Biochemist: The starting design is a 65-residue minibinder against the transcriptional regulator MraZ from Syntrophomonas wolfei.

Target: MFLGEYQHSLDEKGRITIPAKFREEIGYKFVATKGLDNCIFLYPQDEWQLIEKKLRSLPFTRADVRSFVRFFFSGAAELDLDRQGRSVLPLNLREYAGIDRDVIIIGVGTRVEIWSTEKWTDYNENAQSSYEEIAENLVDLGI

Starting binder: SLSMEEKIEIAEDEVRNEMKRLKARLARARAANGGDKKEIRETENAMANAGWAFLFRILFIQDAQ

The two are predicted to dock like this:
């Protein structure tokens, strides 16, 4: 279970240091993809495979929705940790997330999220102004 | 109460309709003089958001069974 918030900077090679508390559970191979609200989602490889298996088993009735699901999963990238607990963030994910140097890394239960520090600040300001709506969404999800 | 299949069909119709709107928006952004890079990026971000919203909804429907 991933919890907490950590501040880091990317190095000149675009590598991010994964917090030490996350390294055992995230594993040496993990999946990065475009996340909600212009962040990056990281999933342990087995958690990602479980999600993929669940979705492939569903009786989707429309070919264009099935094509969309395949396209969405094909956009994910498999990343590796090096011996120093670093991983290279692909340029396309950094551009999607608006990441230059400074990032916030958060644990959100089953996944890790990587945000530009600027976007995380903006997200939190918007979340505070929409507190009632966010609370209702969490109740609907059973959190 | 709706069945799992009925809930999935509703979610499929909603994401299909939203993706049609976003694809049309993206096509217009790309056709603008030399491509509107900001609008392209914003539209691609909205498409990723719609994809995740759909997937989380589907996973929630499945887990509620």
């Amino acid at each position: 279970m991933f919890l907490g918030e950590y501040q880091h900077s990317l190095d000149e090679k675009g590598r991010i240091t994964i917090p030490a508390k996350f390294r055992e559970e995230i594993g040496y191979k993990f999946v990065a993809t475009k996340g909600l609200d212009n962040c990056i989602f990281l999933y342990p490889q087995d958690e990602w495979q479980l999600i993929e298996k669940k979705l492939r088993s569903l009786p989707f009735t429309r070919a264009d929705v099935r094509s969309f699901v395949r396209f969405f999963f094909s956009g994910a990238a498999e990343l590796d940790l090096d011996r120093q607990g670093r991983s290279v963030l692909p340029l396309n994910l950094r551009e999607y997330a608006g990441i230059d140097r400074d990032v916030i890394i958060i644990g959100v239960g089953t996944r890790v999220e990587i945000w530009s520090t600027e976007k995380w600040t903006d997200y939190n300001e918007n979340a505070q102004s929409s507190y009632e709506e966010i609370a209702e969404n969490l109740v609907d999800l059973g959190i | 109460s709706l069945s799992m299949e009925e809930k999935i069909e509703i979610a499929e119709d909603e994401v299909r309709n939203e993706m049609k709107r976003l694809k049309a928006r993206l096509a217009r952004a790309r056709a603008a003089n030399g491509g509107d890079k900001k609008e392209i990026r914003e539209t691609e971000n909205a498409m990723a958001n719609a994809g995740w919203a759909f997937l989380f909804r589907i996973l929630f429907i499945q887990d509620a069974q």

How does it sit?

Structural biologist: All structures and binding effects here are computed, not measured. On the binder's first helix, E12, D13 and R16 meet the target stretch from F60 to V65. On its second, W52 nestles among target L36, F41, Y43, W48 and F72, while F54, L55, I58 and L59 extend the nonpolar contact.

Biochemist: Call the best design so far the parent. The first trial is F54N, replacing a second-helix ring that rests on target F60 and V65. How would you characterise its effect?

Structural biologist: Unfavourable: predicted binding suffers. No reliable pose emerges, but a small polar amide is probably a poor substitute on this greasy patch.

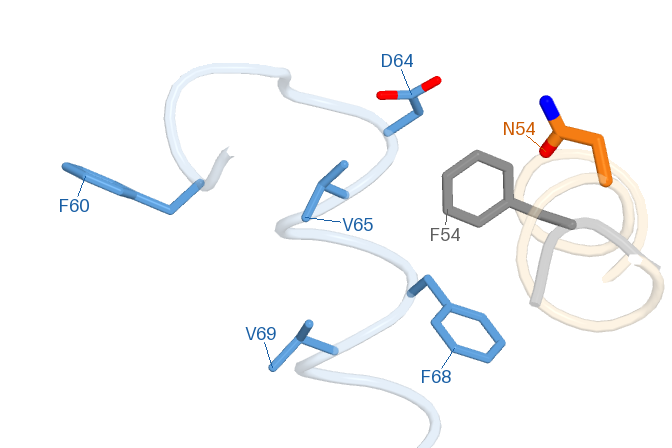
F54N near target F60 and V65, with the old side chain gray, the new one orange and target residues blue. These views use one predicted model apiece and draw its polar contacts as dashes; some don't hold up in repeat predictions, and the text doesn't count them.

Biochemist: Would ordering F54R with F60T give me a better binder? The same ring goes, along with binder F60, which grazes target L141.

Structural biologist: No, a worse one is predicted, again without a dependable pose. The mutations aren't separated, though losing F54 would explain both trials.

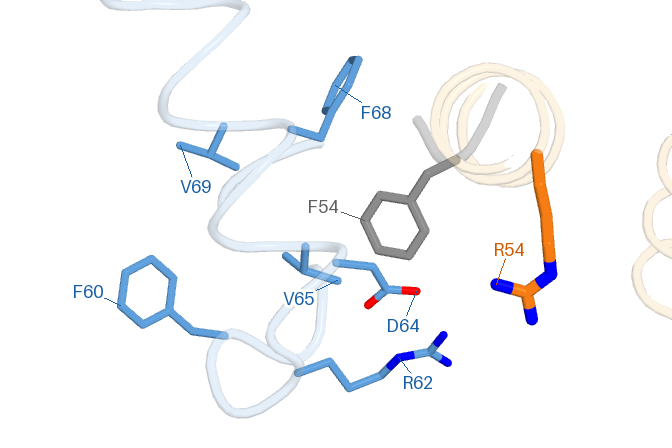
F54R with target F60, R62, V65 and F68.

Biochemist: Could V15F with R16H weaken the interaction? On the first helix, V15 brushes target V65, while R16 forms a salt bridge with target D64 and lies against target R62.

Structural biologist: Unlikely; the pair is predicted to strengthen it, and becomes the parent. F15 meets target F68, which binder M19 leaves. H16 stays against target R62 and hydrogen-bonds to D64. Aromatic packing could help, as could easing the repulsion between two arginines, but neither mutation can take the credit alone.

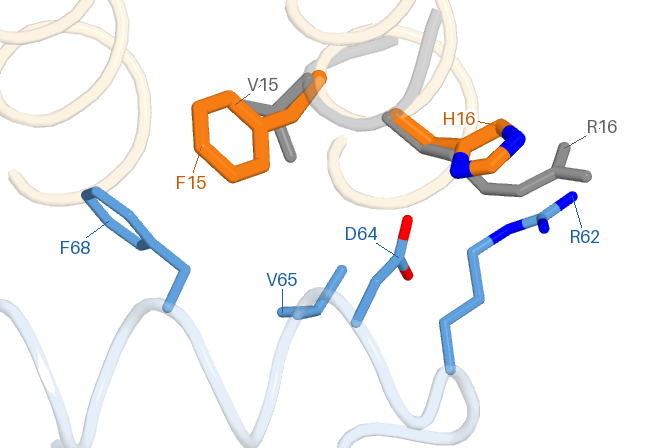
V15F and R16H with target R62, D64, V65 and F68.

Biochemist: Explain what E12D with N49S does. E12 touches target F60 and V65 and hydrogen-bonds to T61 and the backbone of T61 and R62. Second-helix N49 bonds to target Y96 and the D37 backbone.

Structural biologist: It impairs predicted binding, leaving the pose uncertain. Both side chains get shorter, so either might fall short of its partners.

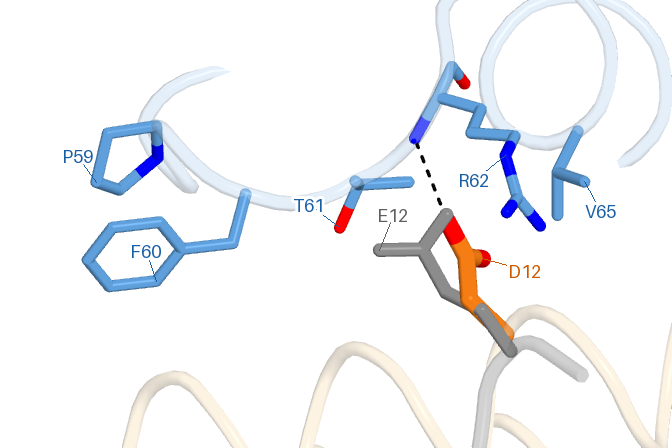
E12D with target F60, T61, R62 and V65.

Biochemist: Does E12T with A53K weaken binding? It replaces that same glutamate and a second-helix alanine that scarcely reaches target L36.

Structural biologist: Yes, according to the prediction. There is no trustworthy pose to inspect. Threonine lacks glutamate's reach and charge, but the long lysine could also be responsible.

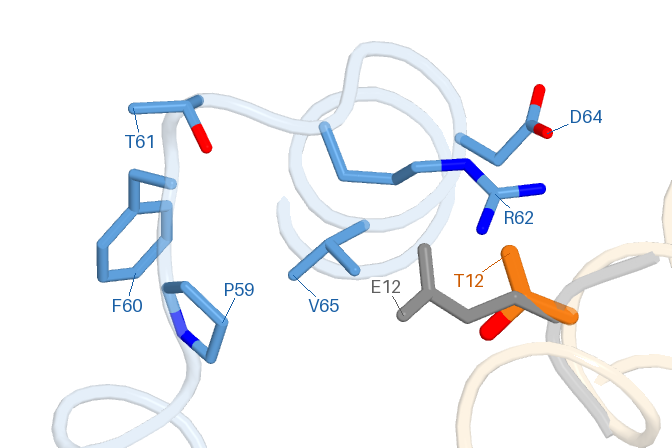
E12T with target T61, R62 and V65.

Biochemist: Does L59Y make this a better binder? L59, late in the second helix, lies against target K54 and L55.

Structural biologist: No, it is modelled as a worse one. The tyrosine hydrogen-bonds to target K54 and reaches L141 and I143, but leaves target L55, and binder W52 loses target Y43. The new contacts apparently don't repay the lost packing.

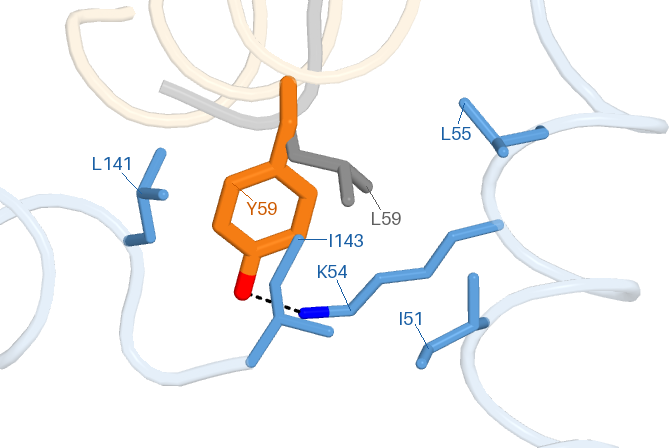
L59Y with target K54, L55, L141 and I143.

Biochemist: Characterise E12Y alone, at the position that bonds to the target's T61–R62 loop.

Structural biologist: Unfavourable: computed binding suffers, and the binder cannot be placed with confidence. This isolates position 12, and suggests that a bulky ring cannot replace a carboxylate accepting backbone hydrogen bonds.

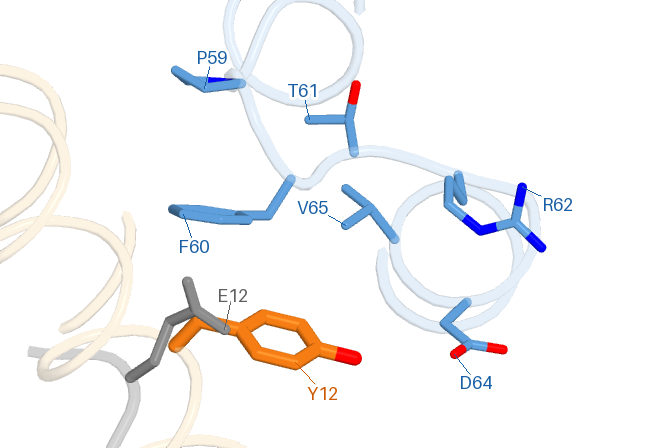
E12Y with target F60, T61 and R62.

Biochemist: Would ordering Q62M get me a better binder? Q62, near the second helix's end, skims target K54, S57 and L58.

Structural biologist: No, an equivalent one is expected, so the parent stays. Methionine settles against target K54 and L58, but packing at this edge seems to add little.

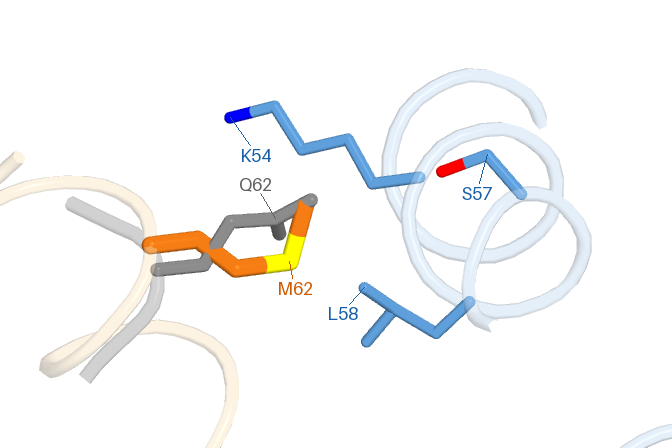
Q62M with target K54, S57 and L58.

Biochemist: Could E12G with L55P weaken the interaction? E12 holds the target loop, and binder L55 contacts target L55 and F72.

Structural biologist: Yes, a large loss is predicted, with no credible pose. Glycine removes the hydrogen-bonding side chain, and both glycine and proline tend to destabilise helices, so either helix may suffer.

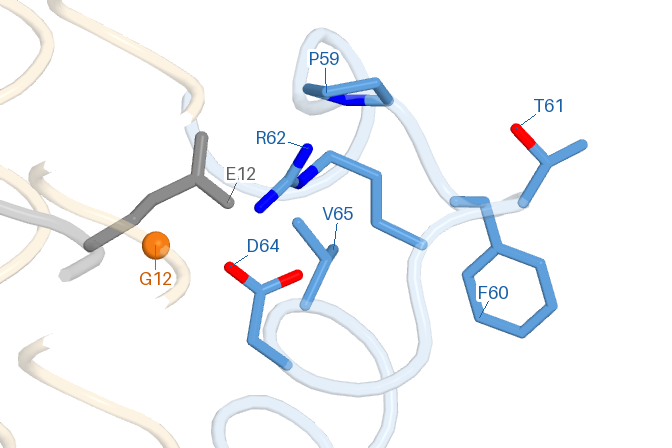
E12G with target F60, T61, R62 and V65.

Biochemist: Explain what G51Y with L55W does. Second-helix G51 just grazes target F68, and binder L55, a turn along, meets target L55 and F72.

Structural biologist: It greatly impairs modelled binding. The pose is unresolved, but two large rings on the same helix face may well overcrowd the interface.

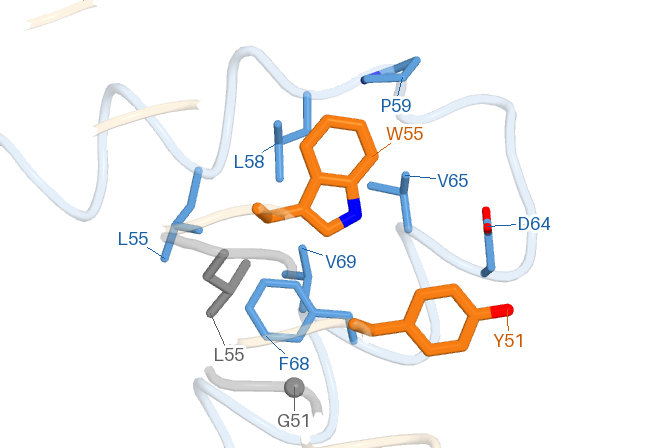
G51Y and L55W with target L55, V65, F68 and V69.

Biochemist: Does L55V alone weaken binding? It shortens that same leucine against target L55 and F72.

Structural biologist: No, it strengthens predicted binding and is carried forward. Valine keeps target F72 and trades target L55 for F68. Binder F15 gains target V65, though E12 loses one hydrogen bond to target T61. A compact nonpolar residue may let the helices seat better, which would also fit the tryptophan trial.

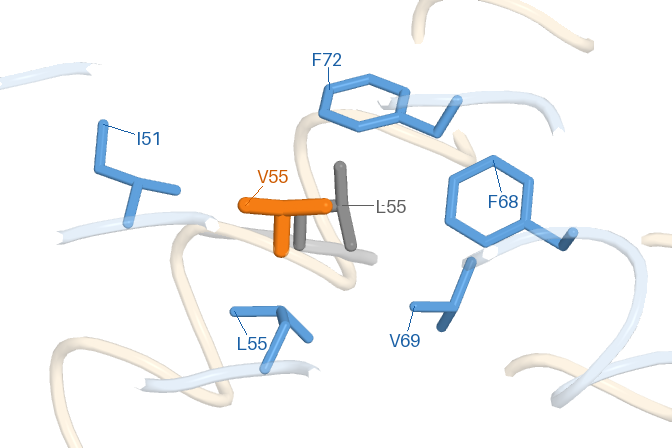
Binder L55V with target L55, F68 and F72.

Biochemist: Does E12L with N45Y improve the binder? E12 now touches target F60, R62 and V65 and retains its backbone bonds; second-helix N45 hydrogen-bonds to target N38.

Structural biologist: No, the prediction is a worse binder. Y45 lies against target N38 and Y96, bonding to K119 and the Y96 backbone. L12 still touches target R62 and V65 but cannot make glutamate's bonds, and binder H16 loses target R62. Those losses may outweigh the gains, though neither mutation is isolated.

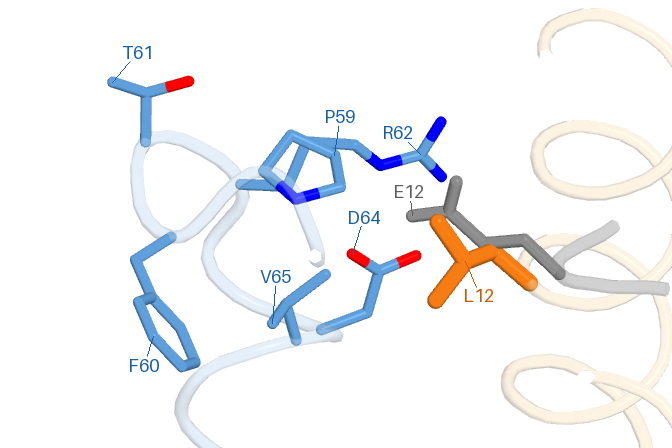
E12L with target T61, R62 and V65.

Biochemist: How would you characterise A48V? This second-helix alanine makes only glancing contact with target Y96.

Structural biologist: Strongly favourable: predicted binding improves by a large margin, giving a new parent. Valine packs against both target K34 and Y96. Its two extra methyl groups probably fill a gap between the lysine and the ring.

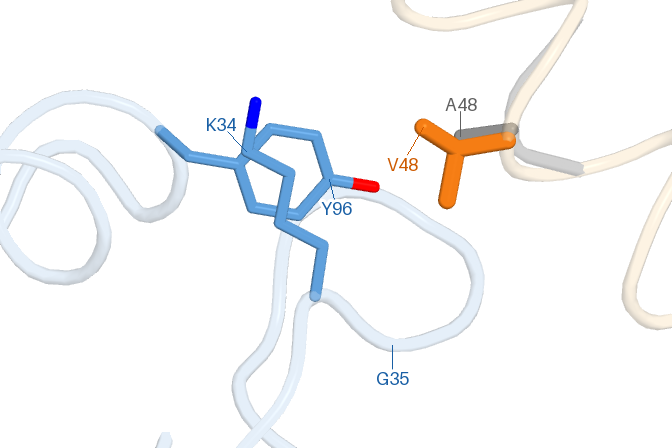
A48V with target K34, G35 and Y96.

Biochemist: Would ordering I8V give me something better? I8, early in the first helix, rests on target L58.

Structural biologist: No, it is computed to be equivalent, and the parent keeps I8. Valine touches target L58 and F60, so either branched side chain seems adequate.

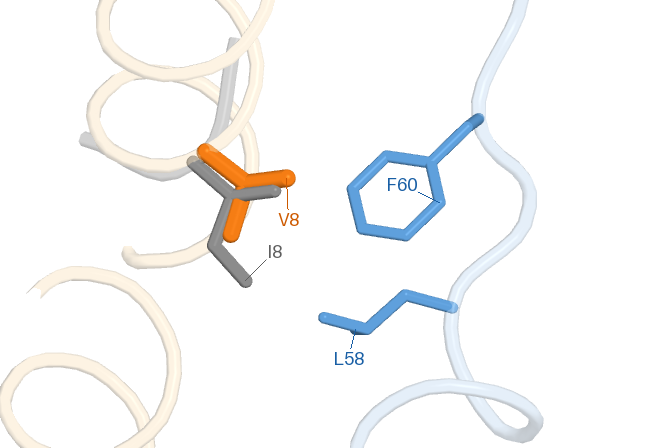
I8V with target L58 and F60.

Biochemist: Could F15W weaken the interaction? F15 sits against target V65 and F68.

Structural biologist: Unlikely; it is expected to stay similar, and the parent is unchanged. Tryptophan keeps both contacts and adds target D64, while binder H16 loses its packing on D64 and its bond to target R62. Gains and losses may cancel.

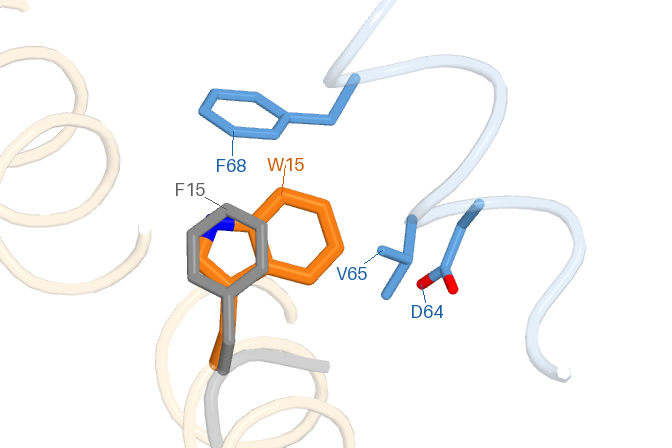
F15W with target D64, V65 and F68.

Biochemist: Explain what V48L does, where valine contacts target K34 and Y96.

Structural biologist: It impairs predicted binding, so valine stays. Leucine touches the same two residues, and the contacts don't explain the drop. Perhaps the space suits valine, with alanine too small and leucine too long.

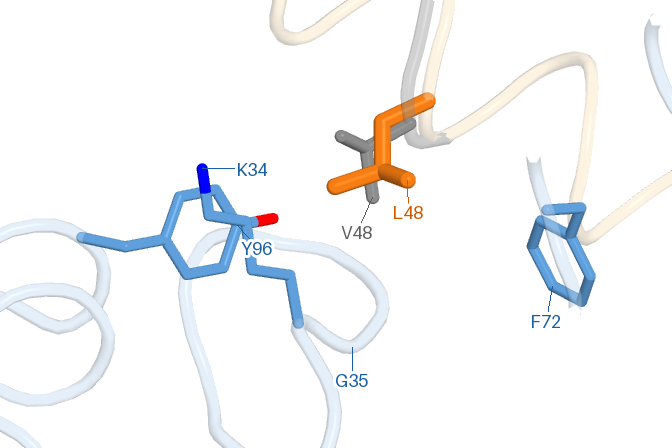
V48L with target K34, G35, F72 and Y96.

Biochemist: Which design is best overall?

Structural biologist: The one carrying V15F, R16H, A48V and L55V. It is predicted to bind far better than the start, with a confidently modelled interface.

Its sequence: SLSMEEKIEIAEDEFHNEMKRLKARLARARAANGGDKKEIRETENAMVNAGWAFVFRILFIQDAQ

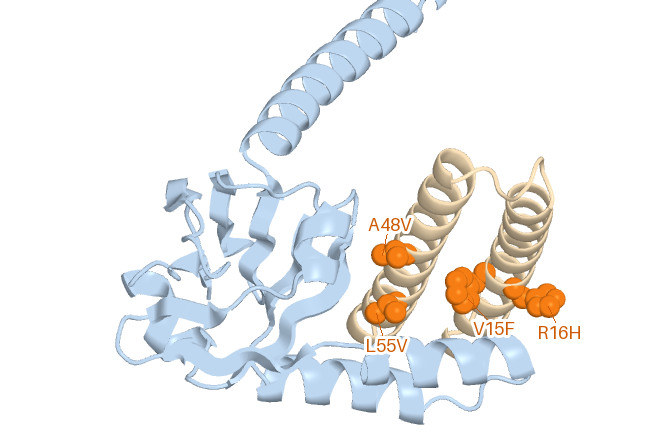
The whole final complex, with the target pale blue, the binder pale orange and side chains that differ from the start as orange spheres.

Biochemist: What does this target want from a binder?

Structural biologist: On the first helix, the predictions favour glutamate at 12 to hydrogen-bond with the target's T61–R62 backbone; every variant replacing it fares worse, though mostly alongside another mutation. They also favour an aromatic ring at 15 against target F68, together with histidine at 16 beside target R62 and D64.

On the second helix, they favour nonpolar side chains of fitting size: valine at 48 against target K34 and Y96, phenylalanine at 54 on target F60 and V65, valine at 55 on target F68 and F72, and leucine at 59 by target K54 and L55. Binder W52 looks like an anchor in the target's aromatic pocket, although no trial changes it. Binder positions 8 and 62 allow some latitude.

The predictions argue against polar replacements at 54, leucine at 48 and tyrosine at 59 and, from paired mutations, against helix breakers at 12 and 55 or bulky rings at 51 and 55.